# Tuning a nanobody against lipid-A-disaccharide synthase

The target is lipid-A-disaccharide synthase from Acetobacteraceae, possibly a single domain of it: MQRVFYERKMVENTPQPLIWILAGEASGDVLGARLMHAIRAQNPTIRFAGVGGPRMEEEGLQSLFPMRDLAVMGLVEILPRIRALSARLDQAVTHIKAVKPDLVVTIDSPGFTLRLLRRIAGLGVLRVHYVAPKYGRGGNSG

The starting nanobody, numbered sequentially along its chain: DVQLQASGGGSVQAGGSLRLSCVASQNISGWFWMGWYRQVPGSQRERVALIISILIGYAGSVEGRFTISRDNAKNSIYLQMNNLKPEDSAVYYCRAGKYNYYWGQGTQVTVSS

The predicted pose of the binder on its target:
């Protein structure tokens, strides 16, 4: 009867990566969907969680809450809206703690995303803020 | 059958720089996931930097000082470490692959004040 020590050494099975991704507005939703699509084309076993709109949901994201709840409309913050945004921020942080993603990706929309990034800074998750290029590069260098 | 060989560690004064290398025994151009981790004796291994496809992420404690990169032609993954601090002292490990992920052997980094 053989032990399994060397089987584990030869091939190490790892939980598939989990990317926690958030878009706070329609432009970020389009960009996030393109990003998810490209990543899944390279490795279809990648898992996604987070918050997005219709485009990201078409790519398979089950949004934690409606992306529109993150909309910052107008210049005046009133107490009910501040509380609703704070509740969504708490919800996002709680979910990140629970699912323990390998990477947190925030896309555009600096108001909410900066607050989220600050809240998770000490949690041992890796972070990246993804900003769309304004237009394509037509240069000759790589 | 896949081996990752990490190197480039050493001793350096605070504020200095080091570049870690991780060389794979086979072609890495199809690899999806590449990262660096570090461990201080008595603590859990922690994430430092990660490439997943086109995404690159860092721990908050190294952001702006460390840069992960890959060179497919050399089957290598790098960690450029600038403005090193004593708290960066640890054994550093690379981990990489596509569907199965392999660990490299550690390389010691020691930063003195």
């Amino acid at each position: 009867m053989q032990r399994v020590f060397y089987e584990r050494k030869m091939v190490e099975n790892t939980p598939q990566p989990l990317i926690w991704i958030l878009a706070g507005e329609a432009s970020g939703d389009v960009l996030g969907a393109r990003l998810m699509h490209a990543i899944r084309a390279q490795n279809p076993t990648i898992r996604f969680a987070g918050v997005g709109g219709p485009r990201m949901e078409e790519e398979g994201l089950q949004s934690l809450f409606p992306m529109r709840d993150l909309a910052v409309m107008g210049l005046v913050e009133i107490l009910p809206r501040i509380r609703a945004l704070s509740a969504r921020l708490d919800q996002a942080v709680t979910h990140i703690k629970a699912v323990k993603p390998d990477l947190v990706v925030t896309i555009d929309s600096p108001g909410f995303t900066l607050r989220l990034l600050r809240r998770i800074a000490g949690l041992g998750v890796l972070r990246v803020h993804y900003v769309a290029p304004k237009y394509g590069r037509g240069g000759n260098s790589g | 059958d896949v081996q990752l060989q990490a190197s480039g560690g050493g001793s350096v004064q605070a504020g200095g720089s080091l570049r870690l290398s991780c060389v794979a025994s086979q072609n890495i151009s199809g690899w999806f996931w590449m990262g660096w981790y570090r461990q201080v004796p008595g603590s859990q291994r922690e994430r430092v930097a990660l490439i997943i496809s086109i995404l690159i992420g860092y721990a908050g404690s190294v952001e702006g000082r460390f840069t992960i990169s890959r060179d497919n032609a050399k089957n290598s993954i790098y960690l450029q470490m600038n403005n090193l601090k004593p708290e960066d002292s640890a054994v550093y490990y690379c981990r990489a692959g596509k569907y199965n992920y392999y660990w490299g052997q550690g390389t010691q980094v020691t930063v003195s004040s």

Every structure and every gain, loss or tie described here is computed rather than measured.

## Round 1: Position 52

Is the I52E variant worth synthesizing for tighter binding? No, it is predicted to bind far worse. The binder's Ile52, in CDR2, rests against the target's strand residues Ile19 and Leu103. With glutamate, no reliable pose emerges, probably because burying a charge among hydrocarbon side chains is costly. The starting design remains the baseline.

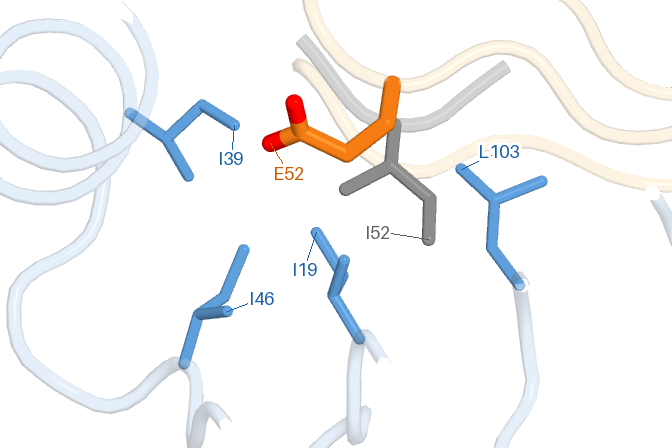
I52E near target Ile19, Ile39, Ile46 and Leu103, with the old side chain gray, the new one orange and target residues blue. Each close-up shows one of several predicted models, with close polar atoms joined by dashes; only those that persist from model to model count as bonds in the text.

## Round 2: Position 59

Does A59R make this a better or a worse binder? A better one, by prediction. Ala59 in CDR2 only grazes the target's Leu126. Arginine reaches the target's loop residue Gly124, lying against it and hydrogen-bonding to its backbone. That long reach to a backbone partner plausibly explains the gain, and A59R joins the baseline.

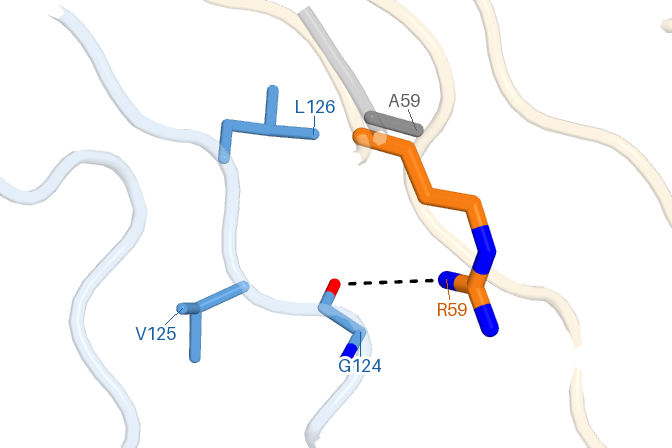
A59R beside target Gly124, Val125 and Leu126.

## Round 3: Position 58

Judge the Y58D variant: does binding drop? Yes, the predicted drop is steep. Tyr58 in CDR2 forms a backbone-to-backbone hydrogen bond with the target's strand residue Arg127. Aspartate could in principle keep it, yet the complex cannot be modelled with confidence. Its low preference for strand geometry may be responsible. Tyr58 stays.

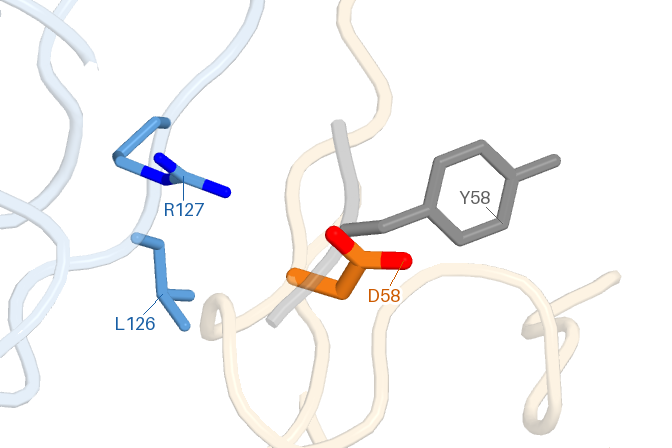
Y58D with target Leu126 and Arg127.

## Round 4: Positions 53 and 59

Does S53A/R59A help the nanobody bind? No, it is expected to bind much worse. In CDR2, Ser53 loses its hydrogen bond to the target's Gln42, while reverting Arg59 gives up the one to Gly124. Both alanines merely brush the target. Undoing round 2 likely explains part of the loss, but serine's share is not isolated. Neither mutation is kept.

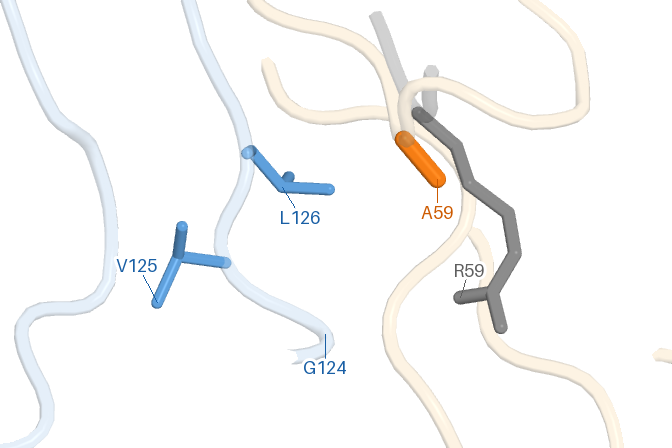
R59A alongside target Gly124, Val125 and Leu126.

## Round 5: Positions 55 and 56

Would you expect L55W/I56Q to push affinity up or down? The prediction is down, by a wide margin. Leu55 in CDR2 nestles against the target's Leu35, Ile39 and Leu103. Tryptophan keeps these and adds Ile21, Val105, Val128 and Tyr130, while binder residue 56 scarcely touches the target either way.

Across the interface, however, the binder's Lys98 and Tyr99 lose their hold on the target's Asn43. The bulky ring may shift the whole nanobody, though Gln56 could contribute. The baseline stands.

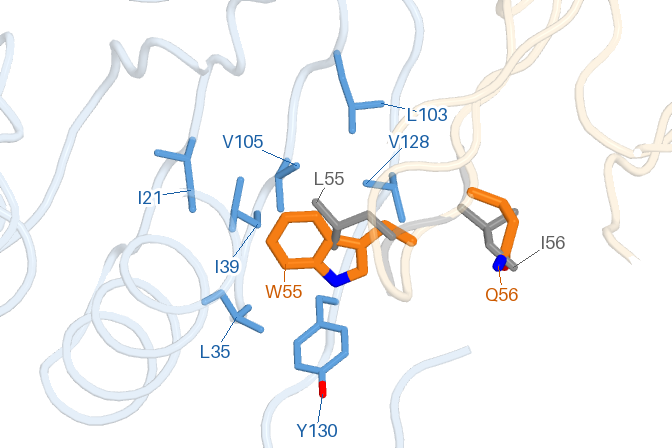
L55W/I56Q with target Ile21, Leu35, Ile39, Leu103, Val105, Val128 and Tyr130.

## Round 6: Position 32

Does F32L leave binding better or worse than the baseline? Worse, as modelled. Phe32 in CDR1 covers the target's Ile39, Gln42, Asn43 and Ile46, where a helix runs into a loop. Leucine keeps all but Ile39, suggesting that a broad ring fills this surface better. Phe32 is retained.

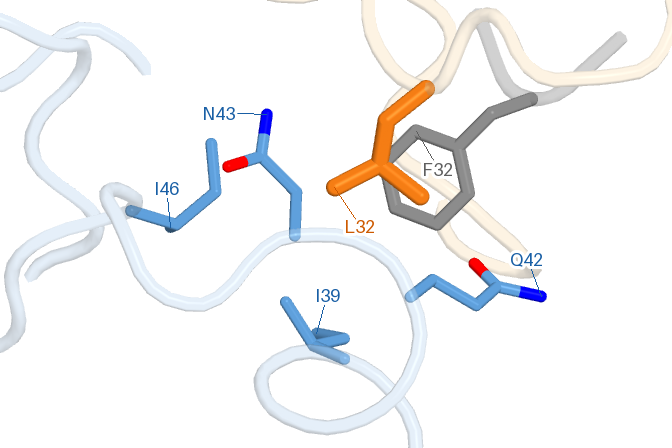
F32L against target Ile39, Gln42, Asn43 and Ile46.

## Round 7: Position 54

If tighter binding is the goal, is I54Q worth making? Probably not, since predicted binding looks unchanged. Ile54 in CDR2 leans on the target's Leu35 and Tyr130. Glutamine still meets Leu35 and now hydrogen-bonds to Tyr130, apparently an even trade of hydrophobic contact for a polar one. The baseline keeps Ile54.

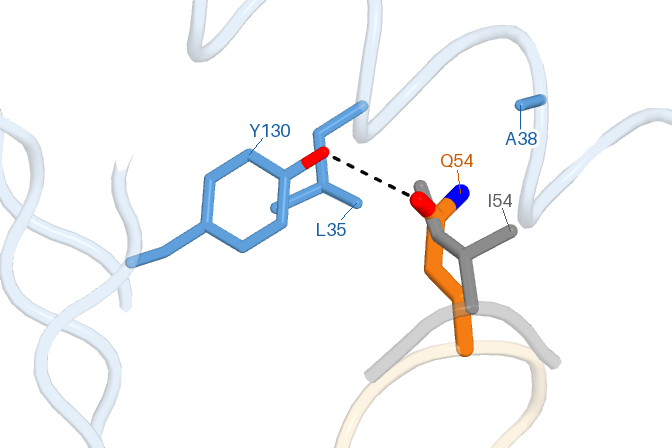
I54Q near target Leu35, Ala38 and Tyr130.

## Round 8: Positions 32 and 55

Does F32N/L55W turn the nanobody into a better or a worse binder? A much worse one, the model suggests. Asn32 hydrogen-bonds to the target's Asn43 but abandons phenylalanine's other partners. Trp55 gains the target's Val105 and Val128 and loses Ile39.

Meanwhile, the binder's Tyr58 and Arg59 lose their hydrogen bonds, and its Glu63 loses a salt bridge to the target's Arg127. Distant contacts have now broken in both Trp55 variants, hinting at crowding, although neither tests tryptophan alone. Both mutations are dropped.

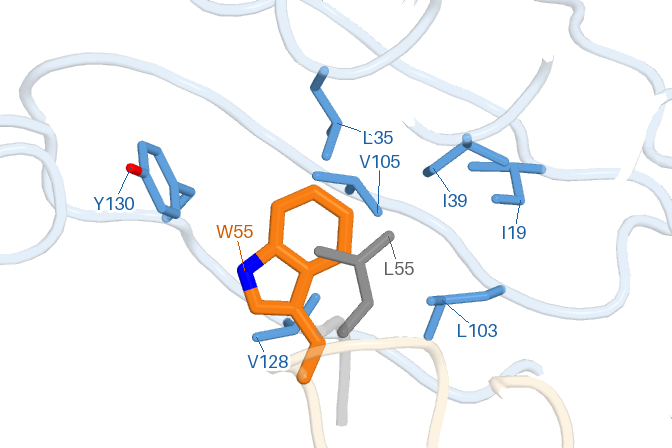
L55W among target Ile19, Leu35, Ile39, Leu103, Val105, Val128 and Tyr130.

## Round 9: Positions 52 and 101

Consider I52A/Y101F: does binding fall? No, it is predicted to climb. Ala52 gives up isoleucine's packing and only skims the target's Leu103. In CDR3, Phe101 stays on the target's Pro17 but lacks the hydroxyl that bonded to Asn43.

The gains appear elsewhere: the binder's Trp33 now reaches the target's Ile19 and Ile46, and its Leu50 reaches Leu103, although Phe32 slips off Ile39. A smaller residue 52 may let its neighbours settle closer, but neither mutation can be credited alone. Both enter the baseline.

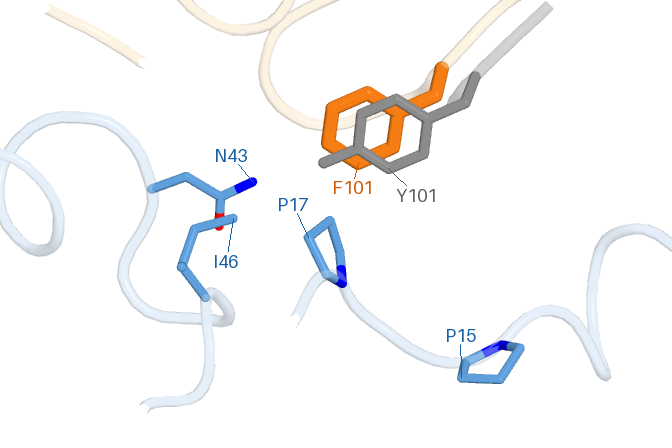
Y101F with target Pro15, Pro17, Asn43 and Ile46.

## Round 10: Positions 52 and 54

Does A52P/I54L improve binding? No, it is computed to be far worse, with no dependable pose. In the baseline, Ala52 sits lightly by the target's Leu103, and Ile54 meets Leu35 and Tyr130. Proline restricts the backbone and could distort CDR2, but the leucine swap cannot be excluded as a cause. Neither is adopted.

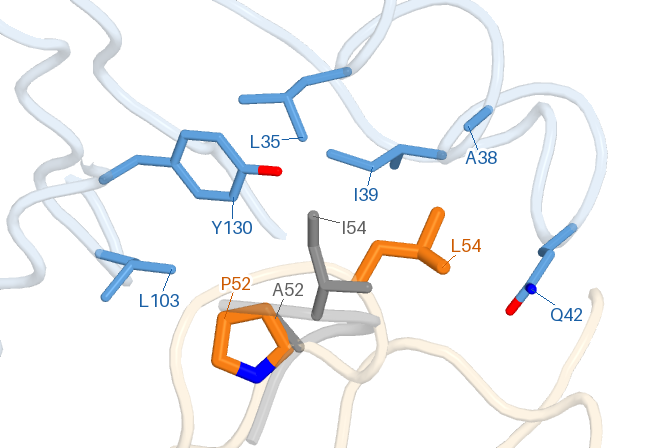
A52P/I54L near target Leu35, Ala38, Ile39, Gln42, Leu103 and Tyr130.

## Round 11: Position 57

Which way do you think G57L moves affinity? Sharply down, according to the prediction. Gly57 in CDR2 lies close to the target's Leu103, Leu126, Arg127 and Val128 while hardly touching them. Leucine yields no credible pose, so this spot may lack room for a side chain or need glycine's flexible backbone. Gly57 remains.

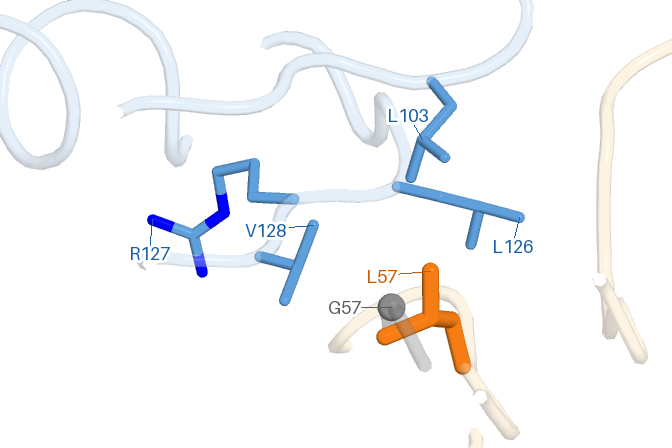
G57L beside target Leu103, Leu126, Arg127 and Val128.

## Round 12: Position 58

Is binding better or worse with Y58W than in the baseline? It is predicted to be worse. The binder's Trp58 preserves tyrosine's backbone hydrogen bond to the target's Arg127, so the contacts do not explain the decline. The mutation is set aside.

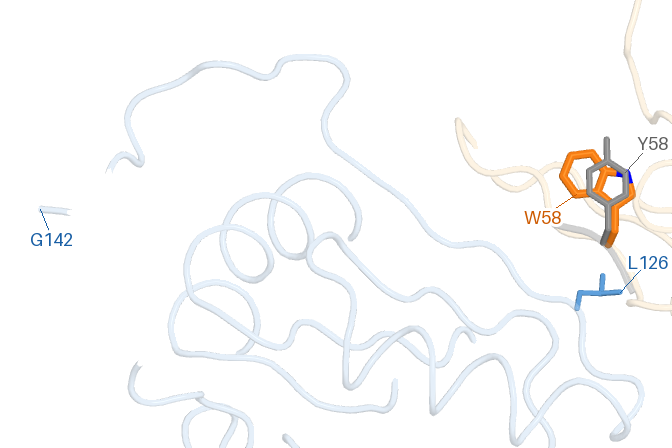
Y58W with target Leu126 and Gly142.

## Round 13: Position 33

Would W33F be worth synthesizing to get a tighter binder? No, its expected binding is far weaker. Trp33 in CDR1 spans the target's Pro17, Ile19, Ile46 and Asp102. Phenylalanine misses both isoleucines, and although the binder's Phe32 regains Ile39, the site seems to need the larger double ring. Trp33 stays.

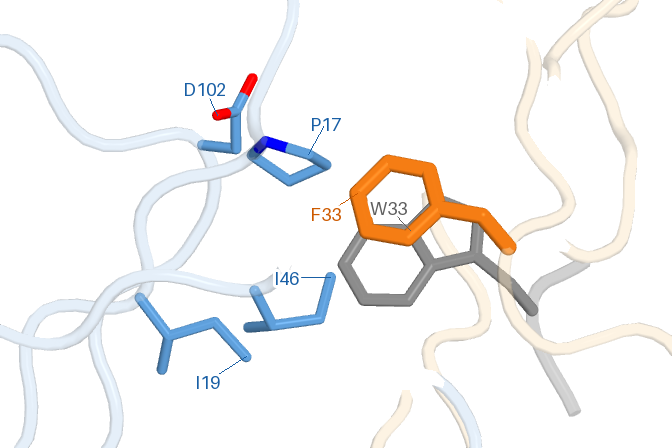
W33F against target Pro17, Ile19, Ile46 and Asp102.

## Round 14: Position 99

Does Y99E give a better or a worse binder? Neither, as predicted binding stays comparable. Tyr99 in CDR3 just brushes the target's Gln42, Asn43 and Pro44, and glutamate brushes only Asn43, so there is probably little to lose. The binder's framework Arg47 gains a hydrogen bond to the backbone of the target's Lys100, without evident net benefit. The baseline is unchanged.

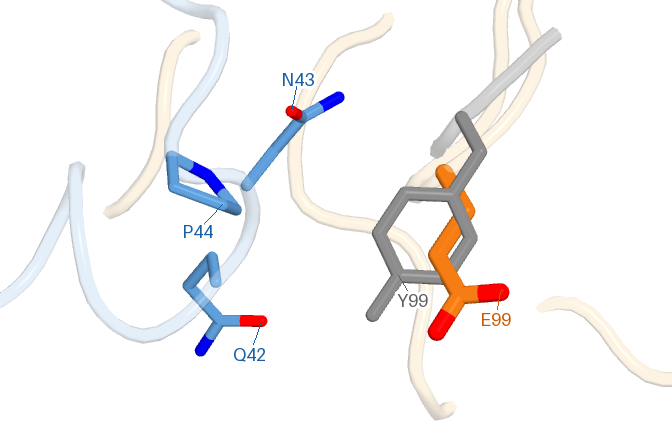
Y99E near target Gln42, Asn43 and Pro44.

## Round 15: Position 55

Weigh up L55H: does binding drop? Yes, heavily in the model, which finds no trustworthy pose. The binder's Leu55 now sits among the target's Leu35, Leu103, Val105 and Tyr130. Histidine's polar nitrogens would likely lack partners in this largely hydrophobic pocket. Leu55 is kept.

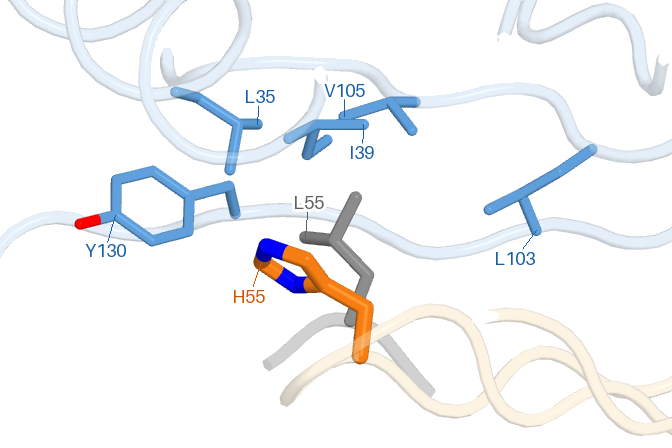
L55H among target Leu35, Ile39, Leu103, Val105 and Tyr130.

## Round 16: Positions 58 and 59

Does Y58R/R59H make the nanobody bind better? No, it is predicted to bind worse. Arg58 maintains the backbone bond to the target's Arg127, but His59 loses the bond to Gly124 and only grazes that loop. Histidine's shorter reach fits the lesson of round 2, though replacing Tyr58 may also hurt. Neither mutation is carried forward.

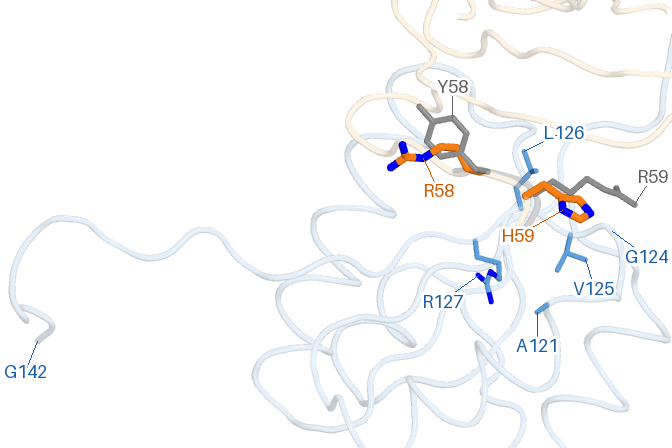
Y58R/R59H with target Ala121, Gly124, Val125, Leu126, Arg127 and Gly142.

## Round 17: Positions 57 and 99

In your view, does G57E/Y99R raise or lower affinity? It lowers predicted affinity greatly, leaving no convincing pose. Glu57 puts a charged side chain where glycine lay near the target's Leu103 and Val128, while Arg99 replaces a tyrosine that hardly met the target. Round 11 casts suspicion on position 57, but this pair alone cannot settle the matter. The baseline holds.

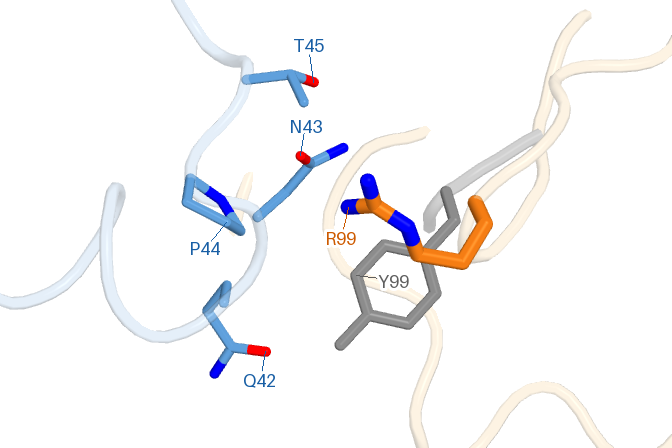
Y99R near target Gln42, Asn43, Pro44 and Thr45, with the variant laid onto the earlier design's pose.

## Round 18: Position 99

Does Y99R alone leave binding better or worse than the baseline? Neither, since the two are predicted to be about equal. The binder's Arg99 settles against the target's Pro44, where tyrosine made only glancing contact, with no clear gain. This tolerance points to G57E as the likely cause of the previous round's loss. Tyr99 stays.

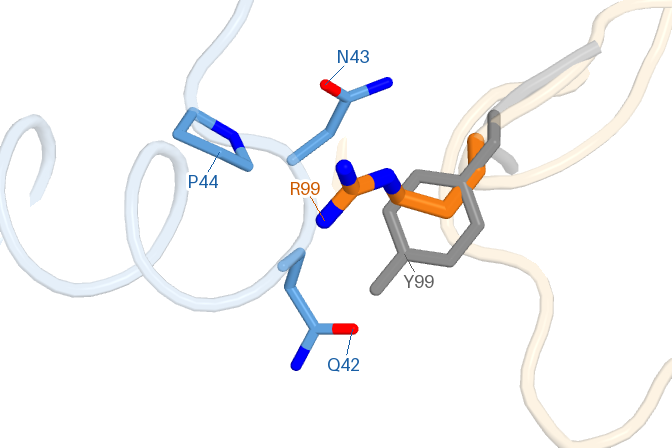
Y99R beside target Gln42, Asn43 and Pro44.

## The resulting design

The best design is the round 9 baseline, carrying I52A/A59R/Y101F. It has a confidently modelled interface and is predicted to bind far better than the starting nanobody.

Its sequence: DVQLQASGGGSVQAGGSLRLSCVASQNISGWFWMGWYRQVPGSQRERVALIASILIGYRGSVEGRFTISRDNAKNSIYLQMNNLKPEDSAVYYCRAGKYNFYWGQGTQVTVSS

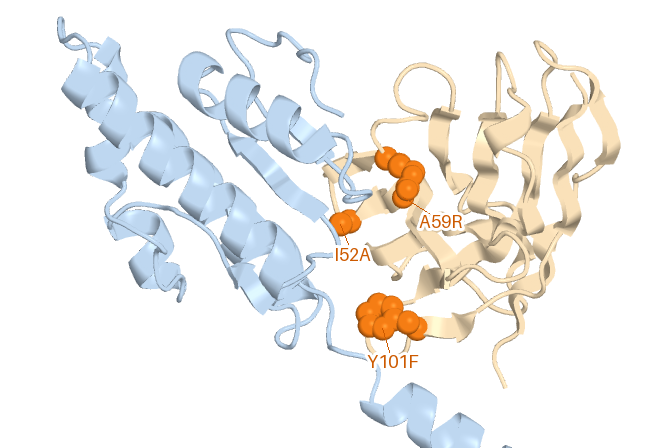
The whole final complex, with the target pale blue, the binder pale orange and side chains that differ from the start as orange spheres.

## What this target wants

The predictions favor a hydrophobic centre of carefully sized side chains. The binder's Trp33 spans the target's Pro17, Ile19 and Ile46, its Phe32 covers the end of the helix at Gln42, and its Leu55 fills the pocket around Leu35 and Leu103. Alanine at binder position 52 and phenylalanine at 101 are favored as a pair.

Polar contacts flank this centre. The binder's Tyr58 and Arg59 bond to the backbones of the target's Arg127 and Gly124, while its framework Arg47 and Glu63 form salt bridges with Asp102 and Arg127. Binder position 54 accepts glutamine, and position 99 tolerates either charge.

In the binder, the predictions argue against smaller residues at 32 and 33, glutamate at 52, histidine and probably tryptophan at 55, a large side chain in place of Gly57, and replacing Tyr58 or Arg59. They favor a snug fit across the whole interface over extra contacts at any single position.